Q: The target is a toxin co-regulated pilus biosynthesis Q family protein from Xanthomonadaceae: MNRLSDVTHAIPLQQTHVYQSSPTDSTLKGLLTRWAKDGGMTLSYLHPNDYTLYVPVGDIRTTSIVEAAAELSRAYAGQGVVVSVEKSRIIVSVAGGSTDVEPLPAAGIAPMSPTPAR

The starting antibody Fv is: VH: EVQLVQSGAEVKKPGSSVKVSCKASGYTSLEYFMHWVRQAPGQGLEWIGEIFVSADYAKYNQKFKDRATLTVDKSTSTAYMELSSLRSEDTAVYYCARFMILPGRIGMDVWGQGTLVTVSS VL: DIQMTQSPSSVSASVGDRVTITCKASQSIYNYLAWYQQKPGKSPKLLIYKSPGSQSGVPSRFSDSGSGTDFTLTISSLQPEDFATYFCQQYGLKSTTFGGGTKVEIK

Folding the sequences together gives this model.
């Protein structure tokens, strides 16, 4: 029969998650799907377009999902992408103010554009 | 029409603090970054920091991060910049400026009128 | 931080002249650059940015070029209302930085 130790040790139930891109990530939606899974969150992707990752996204490295969401919103601001966090849900949406101002055509900025607006 | 209206000019003594307000009116979306930029007399523009208004998340120029505090009151659409431990080289016009999250729009497209802060003994 | 070196610091010019202003970044900022115009006693005004779409109402005499580290604003035929100070701005992820400014003065 197995013997149990005479002492107990703390085993942390929570690990700090670092939000950053990985070589396996290729799009904004793919990245956020992975972050949501890794962080025990859900993703509500409500924007009609996905976008390729580009250089500014590679600079994101943080343990704060709120900071990561703000940095993504800055990186894709020219596309009208808002990334927000509500409790345990990551939400990607079209900028609410855009209904009052016609967006400029994104024809030169396809979802897989190699040079997104920033 | 979107406007950014800033609080009035201030005269401060070295070592004190100043809190400048910036009220957004007209267009009430919270999906923008409010930037703070200052300009000393006869000098160029110097970025202090930004706050993502909807997330209340602030980020600072390293030069200012120990003295500057950016906050926002979403209910009044008013952003604030507080700068502590003032010294004479902090004498400048302080601007708030909006960076809107919109397709095809980039840069600080709406600026406040500026707030002169004078630091003198 | 990314340093923005803007030149010249000032230029004296006449109406109708072609004026060229340059900004050099200390490292690649790809095309993440904006230009601002500031008249005396006034707040800066966004003039041009490199990304898709230009600021509405910008006269056609203003154009920009460059990518990476070297950027140029050109005024093809200077008008009386163009006498102002011009700033470049990089808007990178970590911070934003302005160039030192170029004052365009009447000769």
């Amino acid at each position: 029969m197995n013997r149990l130790s005479d002492v107990t040790h703390a085993i942390p139930l929570q690990q700090t998650h670092v939000y950053q891109s990985s070589p396996t990530d290729s799009t904004l939606k793919g990245l956020l799907t992975r972050w949501a899974k890794d962080g025990g969150m859900t993703l509500s992707y409500l924007h009609p377009n996905d976008y390729t990752l580009y250089v500014p996204v590679g600079d994101i490295r943080t343990t704060s999902i709120v900071e990561a969401a703000a940095e993504l919103s800055r990186a894709y601001a020219g596309q009208g992408v808002v990334v927000s966090v509500e409790k345990s849900r990551i939400i990607v949406s079209v900028a609410g103010g855009s209904t009052d101002v016609e967006p400029l055509p994104a024809a030169g900025i396809a979802p897989m554009s190699p040079t997104p607006a920033r | 029409e979107v406007q950014l209206v800033q609080s009035g000019a201030e005269v401060k003594k070295p070592g004190s603090s100043v809190k400048v307000s910036c009220k957004a009116s007209g267009y009430t979306s919270l999906e923008y970054f409010m930037h703070w930029v200052r300009q000393a007399p006869g000098q160029g523009l110097e970025w202090i920091g930004e706050i993502f208004v909807s997330a209340d998340y602030a980020k600072y120029n390293q030069k200012f991060k120990d003295r500057a505090t950016l906050t926002v009151d979403k209910s009044t659409s008013t952003a604030y910049m507080e700068l502590s431990s003032l010294r004479s080289e902090d004498t400048a016009v302080y601007y708030c400026a909006r960076f809107m999250i919109l397709p095809g729009r980039i840069g600080m497209d709406v600026w406040g009128q500026g707030t002169l802060v004078t630091v003198s003994s | 931080d990314i340093q923005m070196t803007q030149s010249p610091s000032s230029v004296s010019a006449s109406v109708g002249d072609r004026v060229t202003i340059t900004c050099k970044a200390s490292q690649s900022i790809y095309n993440y650059l904006a230009w601002y115009q500031q008249k005396p006693g006034k707040s800066p005004k966004l003039l041009i940015y490199k990304s898709p779409g230009s600021q509405s109402g910008v006269p056609s005499r203003f154009s920009d070029s460059g990518s990476g580290t070297d950027f140029t604003l050109t005024i093809s035929s200077l008008q009386p209302e163009d006498f102002a100070t011009y700033f470049c701005q990089q808007y990178g992820l970590k911070s934003t930085t302005f160039g030192g400014g170029t004052k365009v003065e009447i000769k």

Where do they meet?

A: Mainly along the target's helix from V66 to Q79, with Y54 to D59 on one side and V82, A95 and G96 on the other. All structures and mutation effects here come from computational prediction, not measurement. Numbering runs sequentially along each chain, and antibody residues are marked VH or VL.

Q: What do VH M108→L and VL L93→R do together?

A: The methionine has no stable target contact, while the leucine rests against target P56. The predicted effect is positive, so this design becomes the parent, the base for further mutations. The pose shifts and the arginine forms a salt bridge with target D59. That pairing may help, though neither mutation is tested alone.

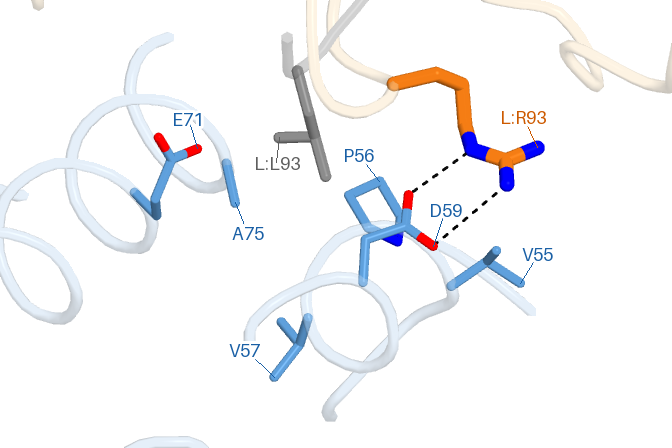
VL L93→R near target P56 and D59, with the old side chain gray, the new one orange and target residues blue. In every panel, a dashed line is a polar contact in that particular model; the text counts only contacts that most of the models share.

Q: How about VH H35→Y, K59→Y and P103→H?

A: VH H35 makes no lasting contact, VH K59 pairs with target E71 near the like-charged R74, and VH P103 lies against target Q79 and G80. The predicted effect is strongly negative, and the parent stays. No reliable pose emerges, so losing the salt bridge is only one possible cause.

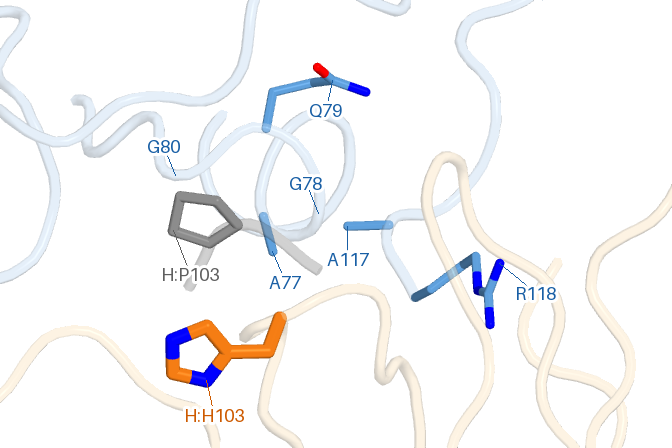
VH P103→H overlaid on the parent's pose, near target Q79 and G80.

Q: And VH F33→L with VL Y49→R?

A: The phenylalanine covers target S73 and R74; the framework tyrosine has no consistent contact. This pair has a large negative predicted effect and is dropped. The antibody cannot be placed confidently. Leucine may cover the helix less well than a ring, but the arginine could also be responsible.

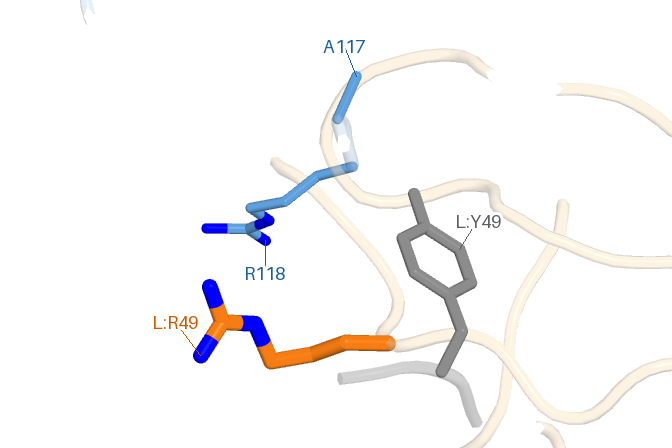
VL Y49→R overlaid on the parent's pose, near target A117 and R118.

Q: What does VL L33→Y do?

A: This CDR-L1 leucine does not engage the target. The predicted effect is neutral, leaving the parent unchanged. Tyrosine makes no steady contact either, although VH E31 now meets target A95 and VL R93 meets target V55.

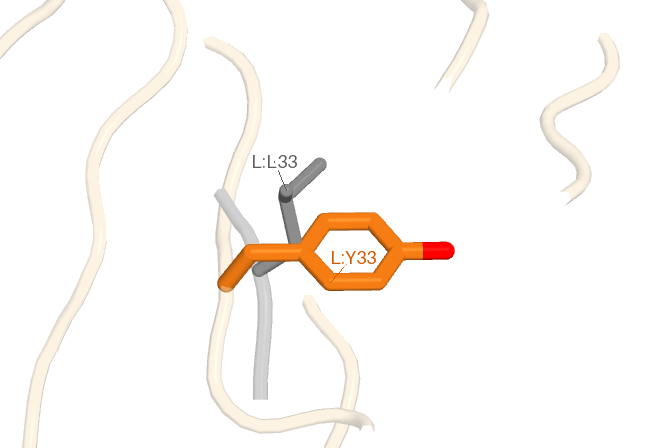
VL L33→Y, with no target residue close enough to draw.

Q: What about VH Y57→G?

A: The tyrosine hydrogen-bonds to target E67 and lies against E67 and A70. Its replacement has a strongly negative predicted effect, so tyrosine stays. There is no dependable pose, but glycine probably gives up helix coverage and may loosen CDR-H2.

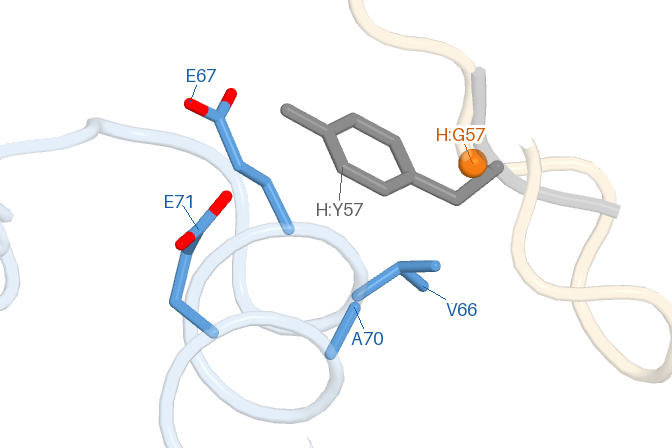
VH Y57→G overlaid on the parent's pose, near target E67 and A70.

Q: And VL Y91→L?

A: This CDR-L3 tyrosine has no regular target partner. Here the predicted effect is positive, making a new parent. Leucine only grazes target R74, but the pose shifts, settling VH K59 against target E71 and VH L102 against target G97. The smaller side chain may help indirectly, by changing how the loops sit.

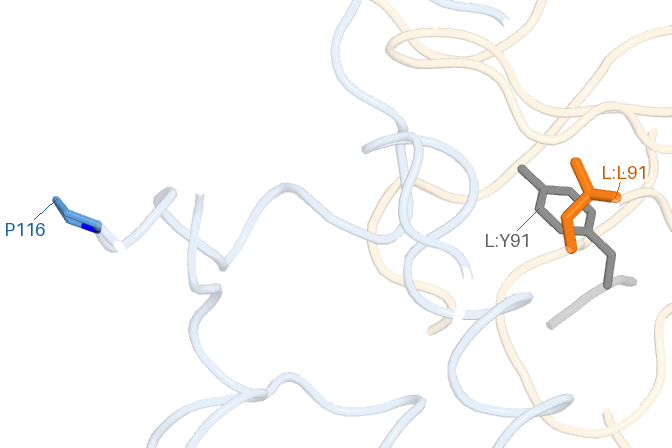
VL Y91→L near target P116.

Q: What happens with VH M100→P?

A: The methionine, in CDR-H3, lacks a stable contact. The mutation is carried forward, with a positive predicted effect. Proline just brushes target A77. In the shifted pose, VH Y57 reaches target V66, while VH L102 leaves target G97 and VH P103 leaves target Q79. Proline's restricted backbone may favor a suitable loop shape.

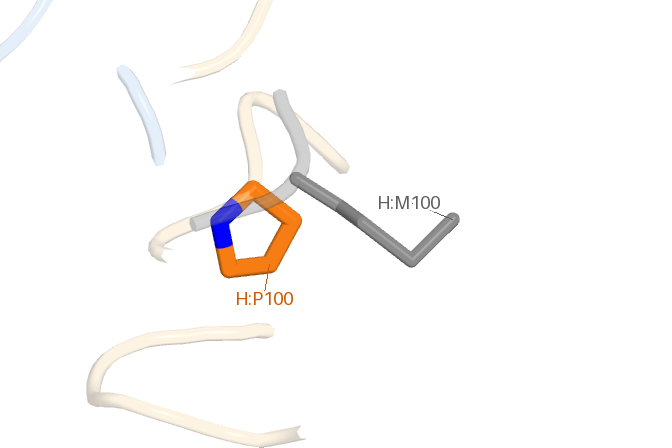
VH M100→P, with no target residue near enough to show.

Q: And VH L102→S?

A: The leucine's backbone hydrogen-bonds to that of target A77. The predicted effect is negligible, and the parent stands. Serine keeps the bond, presumably because it needs no particular side chain. VH E50 gains packing against target R74, while VH Y57 loses target V66.

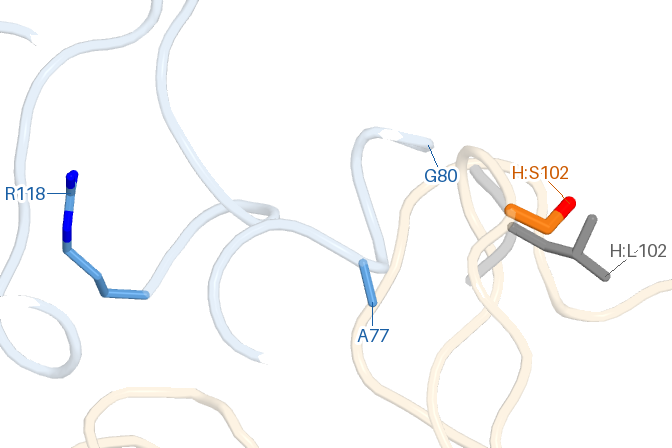
VH L102→S near target A77 and G80.

Q: How do VH F52→M and VL K94→E fare?

A: The phenylalanine sits on target A70 and S73, and the lysine against target D59. Together their replacements have a negative predicted effect and are discarded. Methionine keeps both contacts, but glutamate scarcely reaches D59. Added packing on target A95 and Q79 does not compensate. Repulsion between the acids, loss of the flat ring, or both could be responsible.

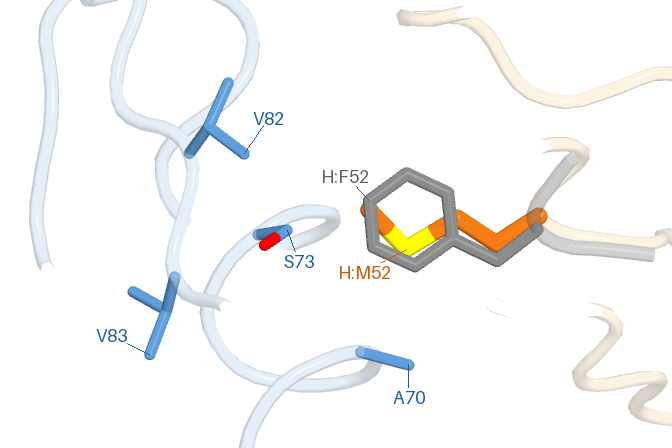
VH F52→M near target A70 and S73.

Q: What about VH I106→L?

A: The isoleucine only skims target G78. The predicted effect is neutral, so the parent remains. Leucine loses that touch, suggesting it contributes little.

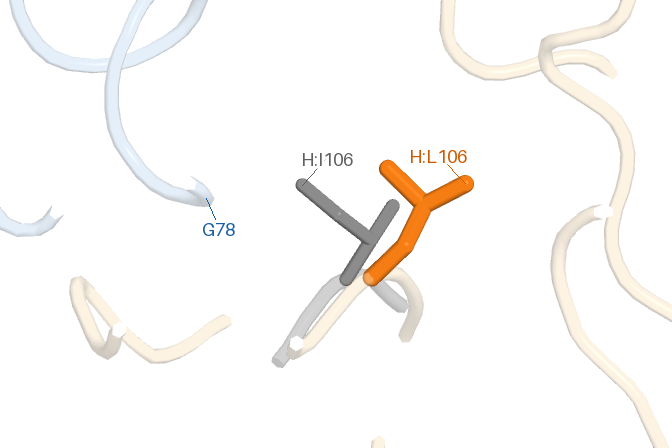
VH I106→L near target G78.

Q: And combining VH I106→Y, VL L33→Y and VL R93→L?

A: VH I106 grazes target G78, VL L33 has no steady partner, and VL R93 bridges to target D59. For the trio, the predicted effect is positive, and all three enter the parent.

Neither tyrosine holds a target contact. In a shifted pose, however, the restored leucine nestles among target P56, I60, E71, R74 and A75, whereas at the start it meets only P56. VL Y32 gains target P56, the VL G92 backbone hydrogen-bonds to target R74, and VL K94 trades target D59 for a salt bridge with E67. VH K59 also no longer sits close to target R74's like charge. Burying leucine may outweigh the lost arginine bridge in this setting, but no single mutation can take the credit.

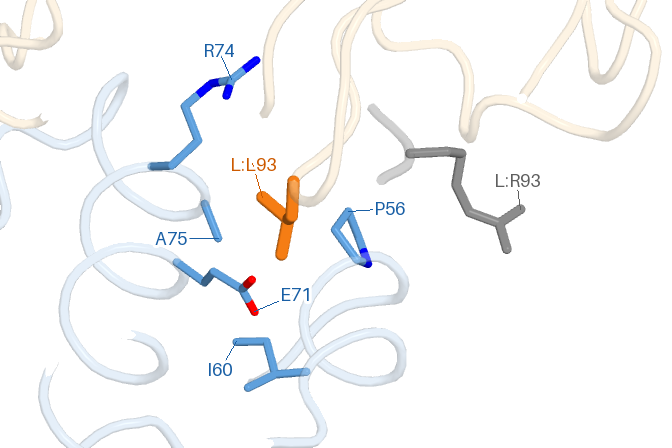
VL R93→L among target P56, I60, E71, R74 and A75, with the old binder overlaid on the new pose.

Q: What does VL Y32→R do?

A: The ring leans on target Y54 and P56. With an essentially neutral predicted effect, the mutation is not kept. As the pose shifts, arginine retains P56, loses Y54 and pairs with target D59, perhaps an even exchange of packing for charge attraction.

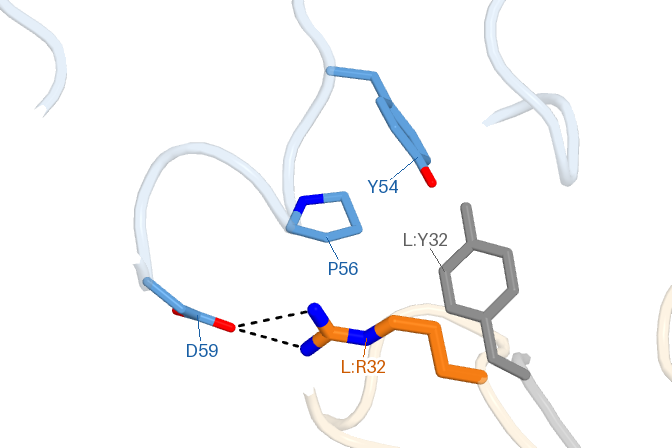
VL Y32→R near target Y54, P56 and D59.

Q: And VH L102→R?

A: The leucine still makes its backbone bond to target A77. Again the predicted effect is neutral, and the parent holds. The pose shifts and arginine adds contact with the target's P103, but the preserved backbone bond seems to matter more, as with serine.

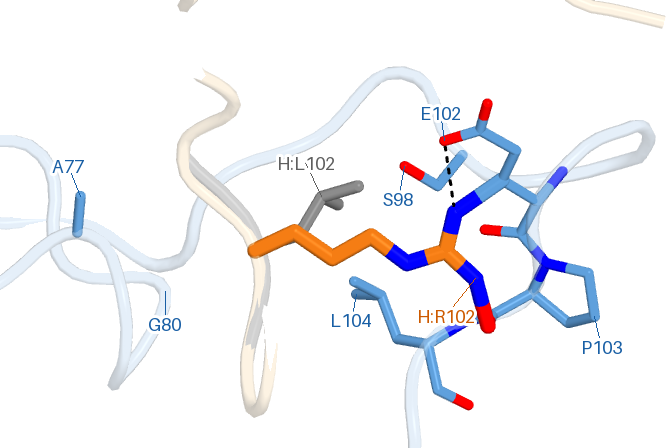
VH L102→R near target A77 and P103, with the old binder overlaid on the new pose.

Q: What about VH Y57→N with VL Y32→A?

A: VH Y57 covers target V66, E67 and A70; VL Y32 covers target Y54 and P56. The predicted effect is strongly negative, so both tyrosines stay. The antibody adopts a different pose, where asparagine touches and hydrogen-bonds to target E67 alone and alanine has no stable contact. Lost aromatic packing is a likely cause, consistent with VH Y57→G, though the two mutations' shares are unknown.

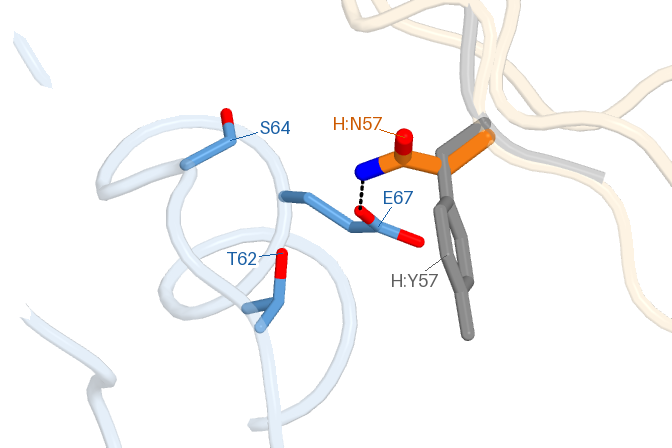
VH Y57→N near target T62, S64 and E67, with the old binder overlaid on the new pose.

Q: Which design ranks highest overall?

A: The current parent, far above the start and with a confidently predicted interface. It carries VH M100→P, I106→Y and M108→L, plus VL L33→Y and Y91→L: VH: EVQLVQSGAEVKKPGSSVKVSCKASGYTSLEYFMHWVRQAPGQGLEWIGEIFVSADYAKYNQKFKDRATLTVDKSTSTAYMELSSLRSEDTAVYYCARFPILPGRYGLDVWGQGTLVTVSS VL: DIQMTQSPSSVSASVGDRVTITCKASQSIYNYYAWYQQKPGKSPKLLIYKSPGSQSGVPSRFSDSGSGTDFTLTISSLQPEDFATYFCQQLGLKSTTFGGGTKVEIK

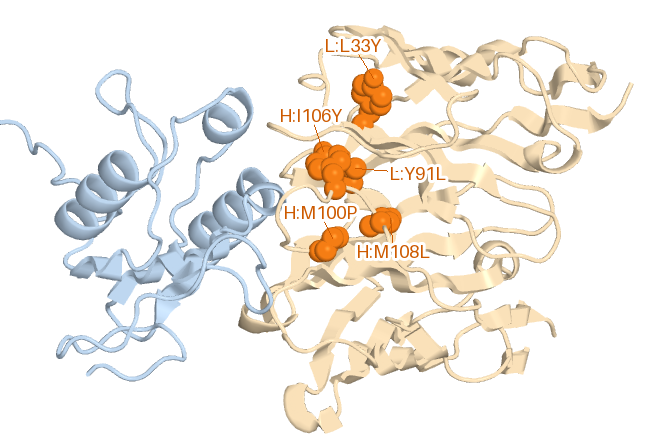
The whole final complex, with the target pale blue, the binder pale orange and side chains that differ from the start as orange spheres.

Q: What does this target want from a binder?

A: The predictions favor aromatic coverage of its helix, most clearly by VH Y57 and probably by VH F33 and F52. Complementary charges surround these rings: VH E50 meets target R74, VH K59 meets target E71, and VL K94 meets target E67 and E71. Aliphatic side chains fill in on either side, VL L93 between target P56 and the helix, and VH I101 against target A77, V82 and A95.

CDR-H3 bonds to target A77 and G78 through its backbone, and VH 102 tolerates varied side chains. Proline at VH 100 and leucine at VL 91 are favored despite little direct contact, perhaps for shaping the loops. The predictions argue against shrinking VH Y57 and, less certainly because those mutations come in groups, against replacing the other helix-facing rings, removing VH K59 or making VL 94 acidic.